Working Through a Two-Helix Interface on an Acyltransferase Domain Protein

The target is an acyltransferase domain-containing protein from Streptomyces, and the sequence used here may be one domain of it.

Target sequence: MALAGRGGMVSVGLDAEGAAGLAGRWPGRVSVAAVNGPVSTVVSGDADALDELMAFAQESGVRVRRIEVDYA

The binder is a minibinder of 80 residues, and every candidate descends from one starting design.

Starting binder sequence: SSPSEQALRALQQTLEVIQNLAKMFMTSDEPVSEPDKRFLRIVIRSLKRAVKRNKDPSHAEVKRQAKKLADDFEAWLKKQ

This is the structural model for those sequences.
């Protein structure tokens, strides 16, 4: 069951395989949620894991953007 | 935009990502952590696969650059 406020979604400038590899640095906490294109993949996870992922991506030059999610 | 042009843009975007990663890791004095090694192996493999899948002869220059980078980065990574 996904809890309200568990985190969010982040778009990464990687293909699905690369995004899965990146997400694997946070096993059980980050996973691929959608594949938007050949170099555009969405991952989801808890807020802390996604903050760490964004910091790594920004430092390593991987394009990254937090996605605003509007859950009721 | 044609399928060939879309394939070229995808290859160029992937190449750019791997170029940025190579610059970051290969110029660093820091040891490469095991999670980073696993991630880098995956993205290098992804670039190699993208090169193999692109059969358009007009993309030869980008394919050559991508193959050279993937091979160089992989060789470097194996020594870490």
């Amino acid at each position: 069951m996904a809890l309200a406020g568990r985190g969010g979604m982040v778009s990464v400038g990687l293909d699905a395989e690369g995004a899965a590899g990146l997400a694997g640095r946070w096993p059980g906490r980050v996973s691929v949620a959608a594949v938007n294109g050949p170099v555009s993949t969405v991952v989801s996870g808890d807020a802390d894991a996604l903050d760490e992922l964004m910091a790594f991506a920004q430092e390593s030059g991987v394009r990254v953007r937090r996605i605003e999610v509007d859950y009721a | 935009s044609s399928p060939s042009e879309q394939a070229l843009r995808a290859l160029q975007q992937t190449l750019e990502v791997i170029q940025n990663l190579a610059k970051m890791f290969m110029t660093s004095d820091e040891p490469v952590s095991e999670p980073d090694k696993r991630f880098l192996r995956i993205v290098i493999r992804s670039l190699k696969r993208a090169v193999k899948r692109n059969k358009d002869p007009s993309h030869a220059e980008v394919k050559r650059q991508a193959k050279k980078l993937a091979d160089d980065f992989e060789a470097w990574l194996k020594k870490q």

The site on the target combines helix and loop. Its helices supply Glu17, Gly18, Gly21, Leu22, Arg25, Phe56, Glu59 and Ser60; its loops supply Gly13, Leu14, Asp15, Pro38, Val39, Gly61, Val62 and Arg63. The binder meets this surface with its first two helices. On helix 1, the starting design places Ala10 against the target's Pro38, Gln13 against Val39, Asn20 against Gly61, Leu21 against Ser60, Met24 against Glu59 and Ser60, and Phe25 against Phe56. On helix 2, Asp36 forms a salt bridge with the target's Arg25, Phe39 rests on Leu14, Gly21, Leu22 and Phe56, Ile42 touches Glu17 and Gly21, Ser46 hydrogen-bonds to Asp15, and Arg45 and Arg49 both form salt bridges with Glu17.

Structures and outcomes alike are computed, not measured: each effect comes from comparing how a structure prediction model scores the interfaces. Whether any of these designs binds in reality is unknown. Each candidate is compared with the incumbent, the best design so far, and replaces it only if it is predicted to be better.

Is the candidate with leucine in place of Phe39, on the binder's helix 2, a poorer binder of the target than the incumbent?

Result: Yes, it is predicted to be a poorer binder, and the starting design stays as the incumbent. Phe39 lies across the target's Leu14, Gly21, Leu22 and Phe56. The model does not place Leu39 with confidence, so its contacts are uncertain. A likely reason is that leucine, though still greasy, is smaller and lacks the aromatic ring.

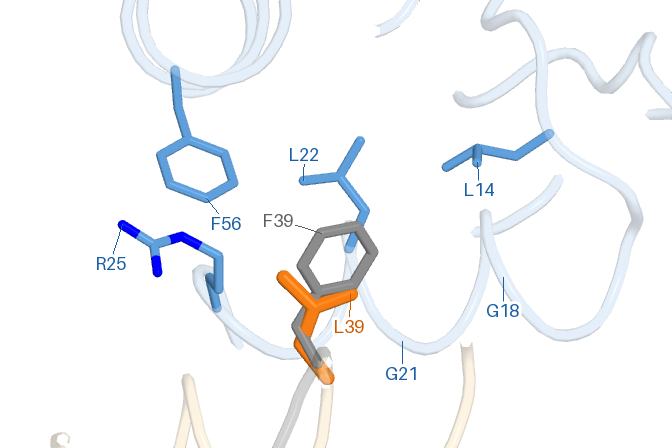
Leucine in place of the binder's Phe39, with the old side chain in gray, the new one in orange and the target's residues, including Leu14, Leu22 and Phe56, in blue. The close-ups each come from a single predicted structure, whose polar contacts are dashed; the text goes by what most predictions agree on, which may be fewer bonds.

Would you expect asparagine in place of Val17, on the binder's helix 1, to help this binder engage the target?

Result: Yes, it should help, and by a large margin in the prediction; this candidate becomes the incumbent. Val17 only grazes the target's Gly13, Leu14 and Val62. Asn17 uses its side chain to hydrogen-bond to the backbone of Gly13. The gain plausibly comes from a polar side chain meeting a polar loop backbone, which valine's hydrocarbon side chain cannot do.

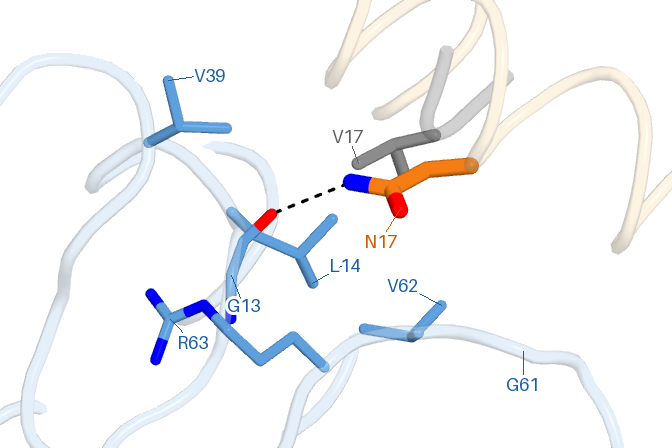
Asparagine in place of the binder's Val17, near the target's Gly13, Leu14 and Val62.

I hope you don't mind my asking, but does valine in place of Asp36, on the binder's helix 2, reduce how well the binder holds onto the target?

Result: Yes, the predicted hold is much reduced, and the incumbent stays. Asp36 forms a salt bridge with the target's Arg25. The position of Val36 is not predicted with confidence, but valine carries no charge, so it cannot form that salt bridge; this probably accounts for much of the loss.

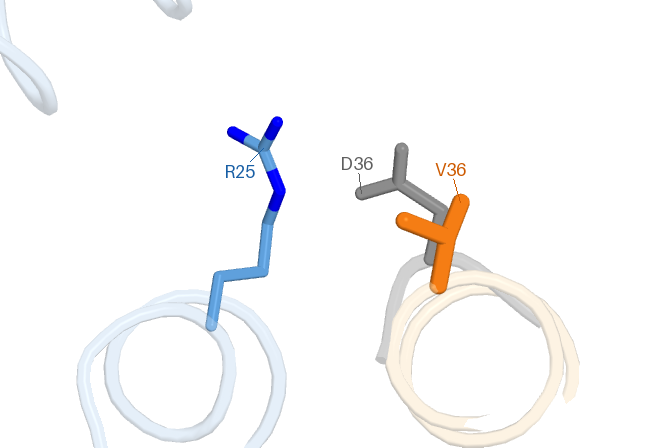
Valine in place of the binder's Asp36, laid onto the earlier design's pose beside the target's Arg25.

Is the candidate with glycine in place of Asn17, on helix 1, a poorer binder of the target than the incumbent?

Result: Yes, a far poorer binder by prediction, so Asn17 is kept. In the incumbent, its side chain hydrogen-bonds to the backbone of the target's Gly13. The model gives no reliable placement for Gly17, yet glycine has no side chain with which to make that bond, and this is the likely cause.

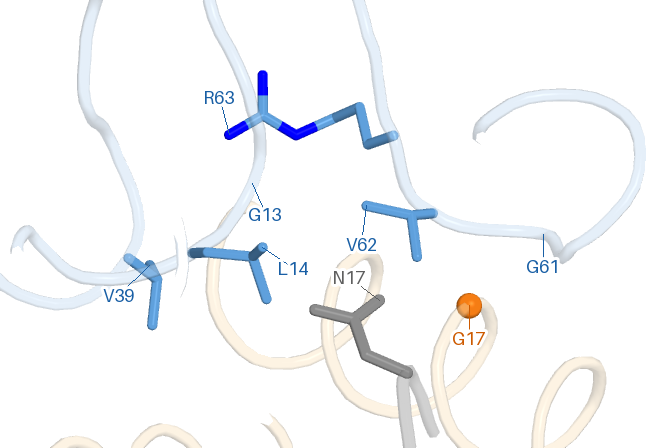
Glycine in place of the binder's Asn17, near the target's Gly13, Leu14 and Val62.

Would you expect phenylalanine in place of Asp36, on helix 2, to help this binder engage the target?

Result: No, it should hinder engagement badly, according to the model, and the incumbent is unchanged. Asp36 pairs its negative charge with the positive charge of the target's Arg25. Phe36 is large and aromatic but uncharged, and its predicted placement is unsure. Bulk does not appear to make up for the missing charge.

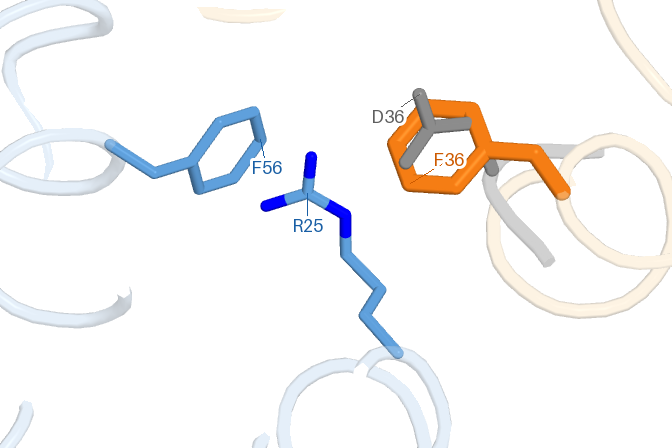
Phenylalanine in place of the binder's Asp36, laid onto the earlier design's pose with the target's Arg25 and Phe56.

I hope you don't mind my asking, but does serine in place of Pro35, at the binder's helix 2, reduce how well the binder holds onto the target?

Result: Yes, the hold is predicted to weaken greatly, and Pro35 remains in the incumbent. Pro35 sits against the target's Arg25, whereas Ser35 makes only a marginal contact there. Elsewhere, the binder's Phe39 loses its contact with the target's Leu14. Serine is smaller and more polar than proline, which may explain the poorer packing.

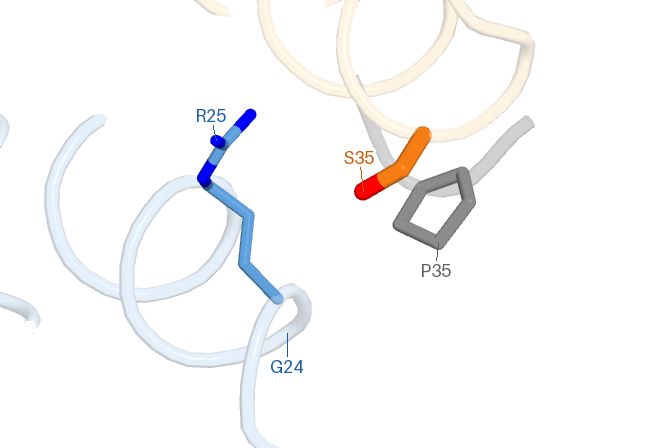
Serine in place of the binder's Pro35, beside the target's Gly24 and Arg25.

Is the candidate with two swaps, tyrosine in place of Ala10 on helix 1 and aspartate in place of Ser46 on helix 2, a poorer binder of the target than the incumbent?

Result: Yes, it is expected to be a much poorer binder, and neither swap is carried forward. Ala10 rests on the target's Pro38, and Ser46 hydrogen-bonds to the target's Asp15. Neither new side chain is placed with confidence. Putting Asp46 near Asp15 could bring two negative charges together, but the swaps are tested as a pair, so the blame cannot be divided.

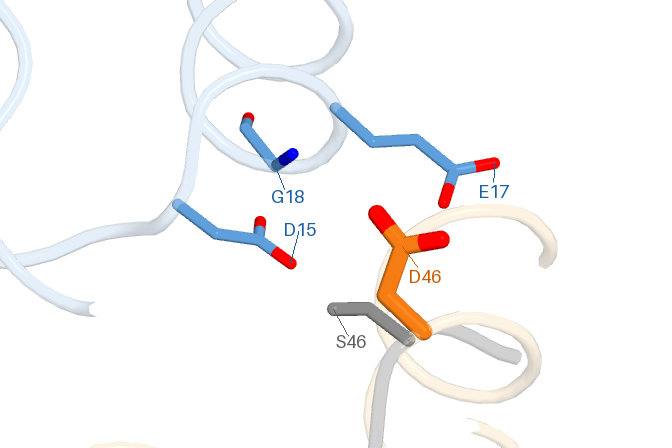
Aspartate in place of the binder's Ser46, from the candidate that also has tyrosine in place of Ala10, laid onto the earlier design's pose near the target's Asp15 and Glu17.

Would you expect lysine in place of Val43, on helix 2, to help this binder engage the target?

Result: No, the model expects it to hinder engagement severely, and the incumbent holds its place. Val43 makes only slight contact with the target's Gly18, and Lys43 has no dependable predicted position. So small a contact does not explain so large a loss. Lysine's greater length and positive charge may simply fit poorly here.

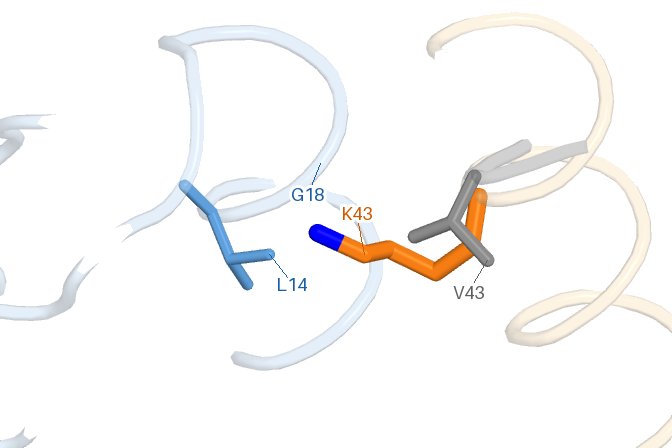
Lysine in place of the binder's Val43, laid onto the earlier design's pose near the target's Leu14 and Gly18.

I hope you don't mind my asking, but does tyrosine in place of Met24, on helix 1, reduce how well the binder holds onto the target?

Result: No, the predicted hold becomes firmer, and this candidate becomes the incumbent. Met24 touches the target's Phe56, Glu59 and Ser60; Tyr24 keeps Glu59 and Ser60 but gives up Phe56. The contact list alone therefore does not account for the gain. Tyrosine's combination of a ring and a polar hydroxyl may suit the polar pair it still touches.

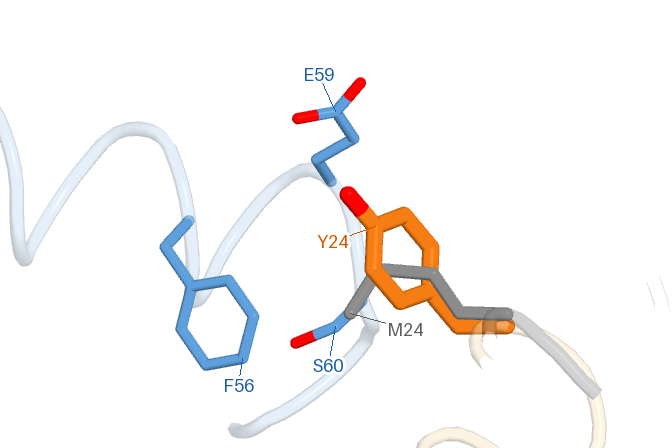
Tyrosine in place of the binder's Met24, with the target's Phe56, Glu59 and Ser60.

Is the candidate with leucine in place of Phe39, now made in the incumbent carrying Asn17 and Tyr24, a poorer binder of the target than that incumbent?

Result: Yes, a poorer binder is predicted, as in the starting design, and Phe39 stays. This time Leu39 is placed clearly: it keeps the target's Gly21, Leu22 and Phe56 but loses Leu14. The binder's Pro35 also loses its contact with the target's Arg25. Leucine's smaller side chain probably covers less of the greasy patch.

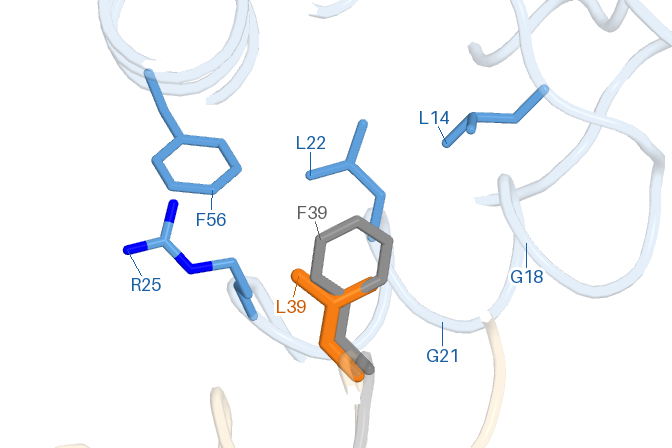
Leucine in place of the binder's Phe39 in the later incumbent, with the target's Leu14, Gly21, Leu22 and Phe56.

Would you expect two swaps on helix 1, histidine in place of Asn20 and phenylalanine in place of Tyr24, to help this binder engage the target?

Result: No, together they should hinder engagement, by the model's estimate, and the incumbent stays. His20 keeps both the contact with the target's Gly61 and the hydrogen bond to its backbone, while Phe24 still touches Glu59 and Ser60. The listed contacts do not explain the loss. Phenylalanine lacks tyrosine's hydroxyl, which may matter, but the pair cannot show which swap is responsible.

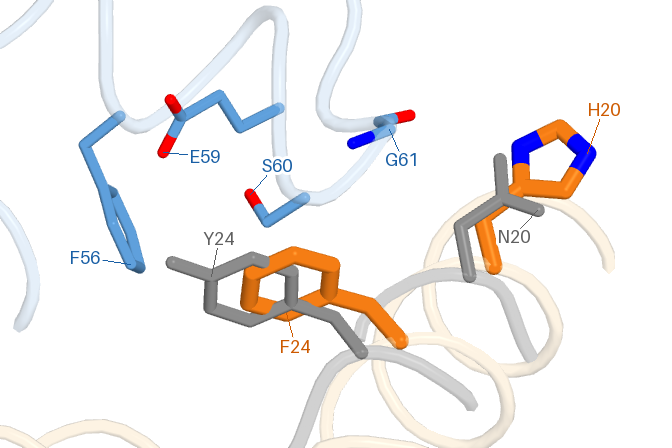
Phenylalanine in place of the binder's Tyr24 and histidine in place of its Asn20, near the target's Glu59, Ser60 and Gly61.

I hope you don't mind my asking, but does glutamine in place of Phe39, on helix 2, reduce how well the binder holds onto the target?

Result: Yes, the hold is predicted to drop sharply, and Phe39 is retained. Phe39 covers the target's Leu14, Gly21, Leu22 and Phe56, while Gln39 has no trustworthy placement. A polar side chain is probably a poor match for a patch built largely from hydrophobic residues.

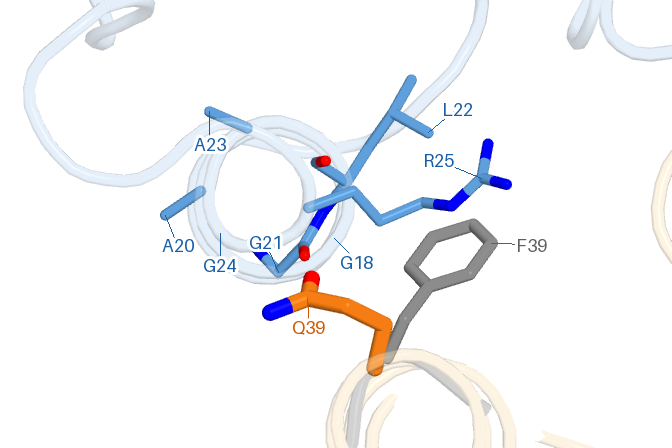
Glutamine in place of the binder's Phe39, laid onto the earlier design's pose with the target's Gly21, Leu22 and Arg25.

Is the candidate with two swaps on helix 2, isoleucine in place of Asp36 and leucine in place of Ile42, a poorer binder of the target than the incumbent?

Result: Yes, far poorer in the prediction, and both original residues stay. Asp36 packs against the target's Arg25 as well as forming a salt bridge with it, and Ile42 touches Glu17. Neither replacement is positioned with confidence. Isoleucine cannot supply the lost charge, which probably contributes, but the share owed to Leu42 is unknown.

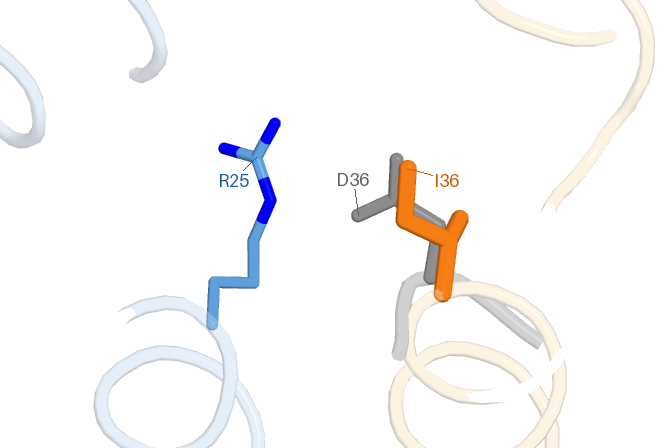
Isoleucine in place of the binder's Asp36, from the candidate that also has leucine in place of Ile42, laid onto the earlier design's pose beside the target's Arg25.

Would you expect glutamate in place of Phe39, on helix 2, to help this binder engage the target?

Result: No, it should hinder engagement strongly, the model suggests, and the incumbent is untouched. The aromatic ring of Phe39 rests on the target's Leu14, Gly21, Leu22 and Phe56. Where Glu39 goes is not confidently predicted, but a negative charge is likely to be unfavorable against so hydrophobic a patch.

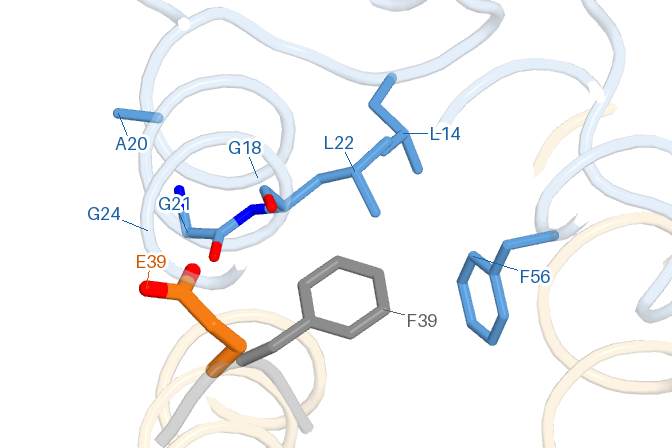
Glutamate in place of the binder's Phe39, laid onto the earlier design's pose with the target's Leu14, Leu22 and Phe56.

I hope you don't mind my asking, but does isoleucine in place of Leu21, on helix 1, reduce how well the binder holds onto the target?

Result: Yes, a much weaker hold is predicted, and Leu21 remains. Both Leu21 and Ile21 touch the target's Val62. The differences lie elsewhere: Asn20 loses its hydrogen bond to the backbone of Gly61, and Pro35 loses Arg25. Since the two side chains are equally greasy, the difference in their shape may disturb the neighboring fit.

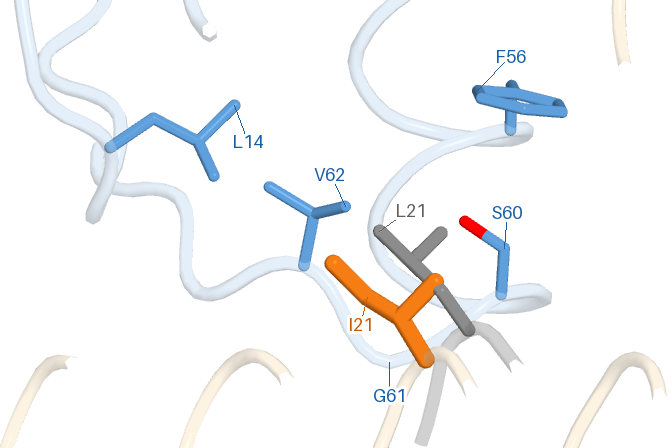
Isoleucine in place of the binder's Leu21, near the target's Ser60, Gly61 and Val62.

Is the candidate with aspartate in place of Phe25, on helix 1, a poorer binder of the target than the incumbent?

Result: Yes, a far poorer binder is expected, and Phe25 is kept. Phe25 packs against the target's Phe56, one aromatic residue against another. Asp25 is not placed reliably, but a small charged side chain is probably a bad partner for that ring.

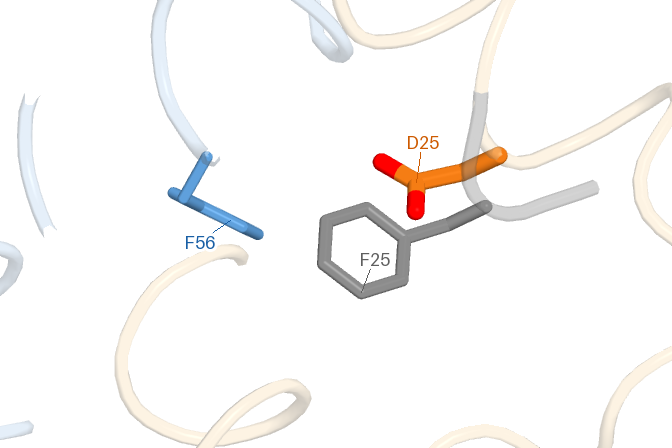
Aspartate in place of the binder's Phe25, beside the target's Phe56.

Would you expect two swaps, valine in place of Ile18 on helix 1 and methionine in place of Arg49 on helix 2, to help this binder engage the target?

Result: Yes, the pair should help, according to the prediction, and this candidate becomes the incumbent. Position 18 has no steady target contact before or after. Arg49 gives up its salt bridge with the target's Glu17, and Met49 makes no steady contact in its place. Meanwhile Asn17 gains contact with Leu14. These changes do not clearly explain the improvement, and neither swap can be credited alone.

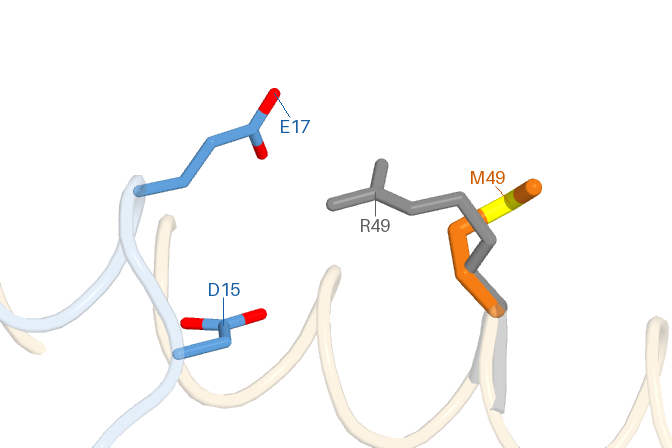
Methionine in place of the binder's Arg49, from the candidate that also has valine in place of Ile18, near the target's Asp15 and Glu17.

I hope you don't mind my asking, but does a pair of helix 1 swaps, phenylalanine in place of Gln13 and tyrosine in place of Asn20, reduce how well the binder holds onto the target?

Result: Yes, the hold is predicted to be much reduced, and the incumbent stands. Phe13 reaches more of the target, touching Gly13 and Arg63 as well as Val39. Tyr20 still touches Gly61 but loses the hydrogen bond to its backbone. Asn17 also loses Leu14, and Tyr24 loses a hydrogen bond to Glu59. The extra bulk may upset these polar contacts, though the two swaps cannot be separated.

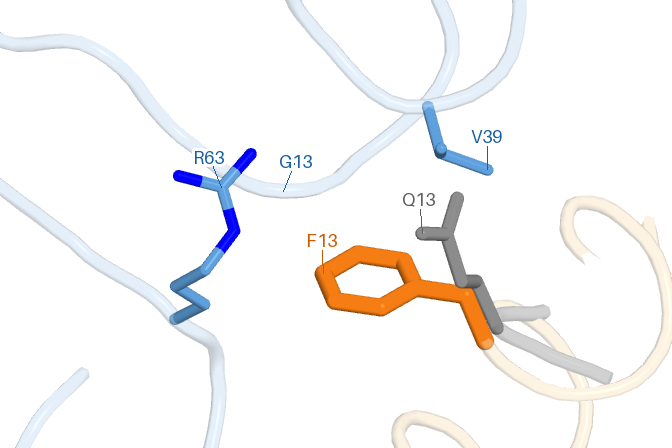
Phenylalanine in place of the binder's Gln13, from the candidate that also has tyrosine in place of Asn20, near the target's Gly13, Val39 and Arg63.

The overall best design is therefore the incumbent with asparagine at 17, valine at 18, tyrosine at 24 and methionine at 49. It is predicted to be a far better binder than the starting design, with a confidently modelled interface.

Final binder sequence: SSPSEQALRALQQTLENVQNLAKYFMTSDEPVSEPDKRFLRIVIRSLKMAVKRNKDPSHAEVKRQAKKLADDFEAWLKKQ

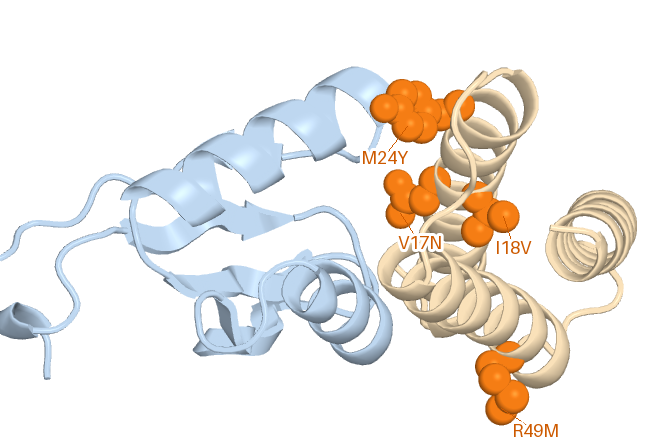
The whole final complex, with the target in pale blue, the binder in pale orange and the side chains that differ from the start as orange spheres.

What, then, does this target want from a binder? The predictions favor a large aromatic side chain at position 39, over the target's Leu14, Gly21, Leu22 and Phe56: leucine is worse there, and glutamine and glutamate are much worse. They favor phenylalanine over aspartate at position 25, against Phe56, and leucine over isoleucine at position 21, beside Val62. Facing Arg25, they favor a negative charge at position 36, since every uncharged replacement tried there does badly, although isoleucine is tried only alongside a second swap. Next to it, proline is preferred to serine at position 35.

Along the loops, the predictions favor a side chain that can hydrogen-bond to exposed backbone. Asparagine at position 17, reaching Gly13, does far better than valine or glycine. Asparagine at position 20 does the same for Gly61, but its replacements are tested only in pairs, so its own worth is less certain. Tyrosine at position 24 is favored over methionine; phenylalanine there is tried only together with a swap at 20.

Some advice is weaker still. Keeping Ala10, Gln13, Ile42 and Ser46 is the cautious choice, because each is changed only in a losing pair. The salt bridge from Arg49 to Glu17 seems dispensable, at least when position 18 changes too. What the predictions advise against is clearer: polar or charged side chains over the greasy patch, uncharged ones facing Arg25, and lysine at position 43.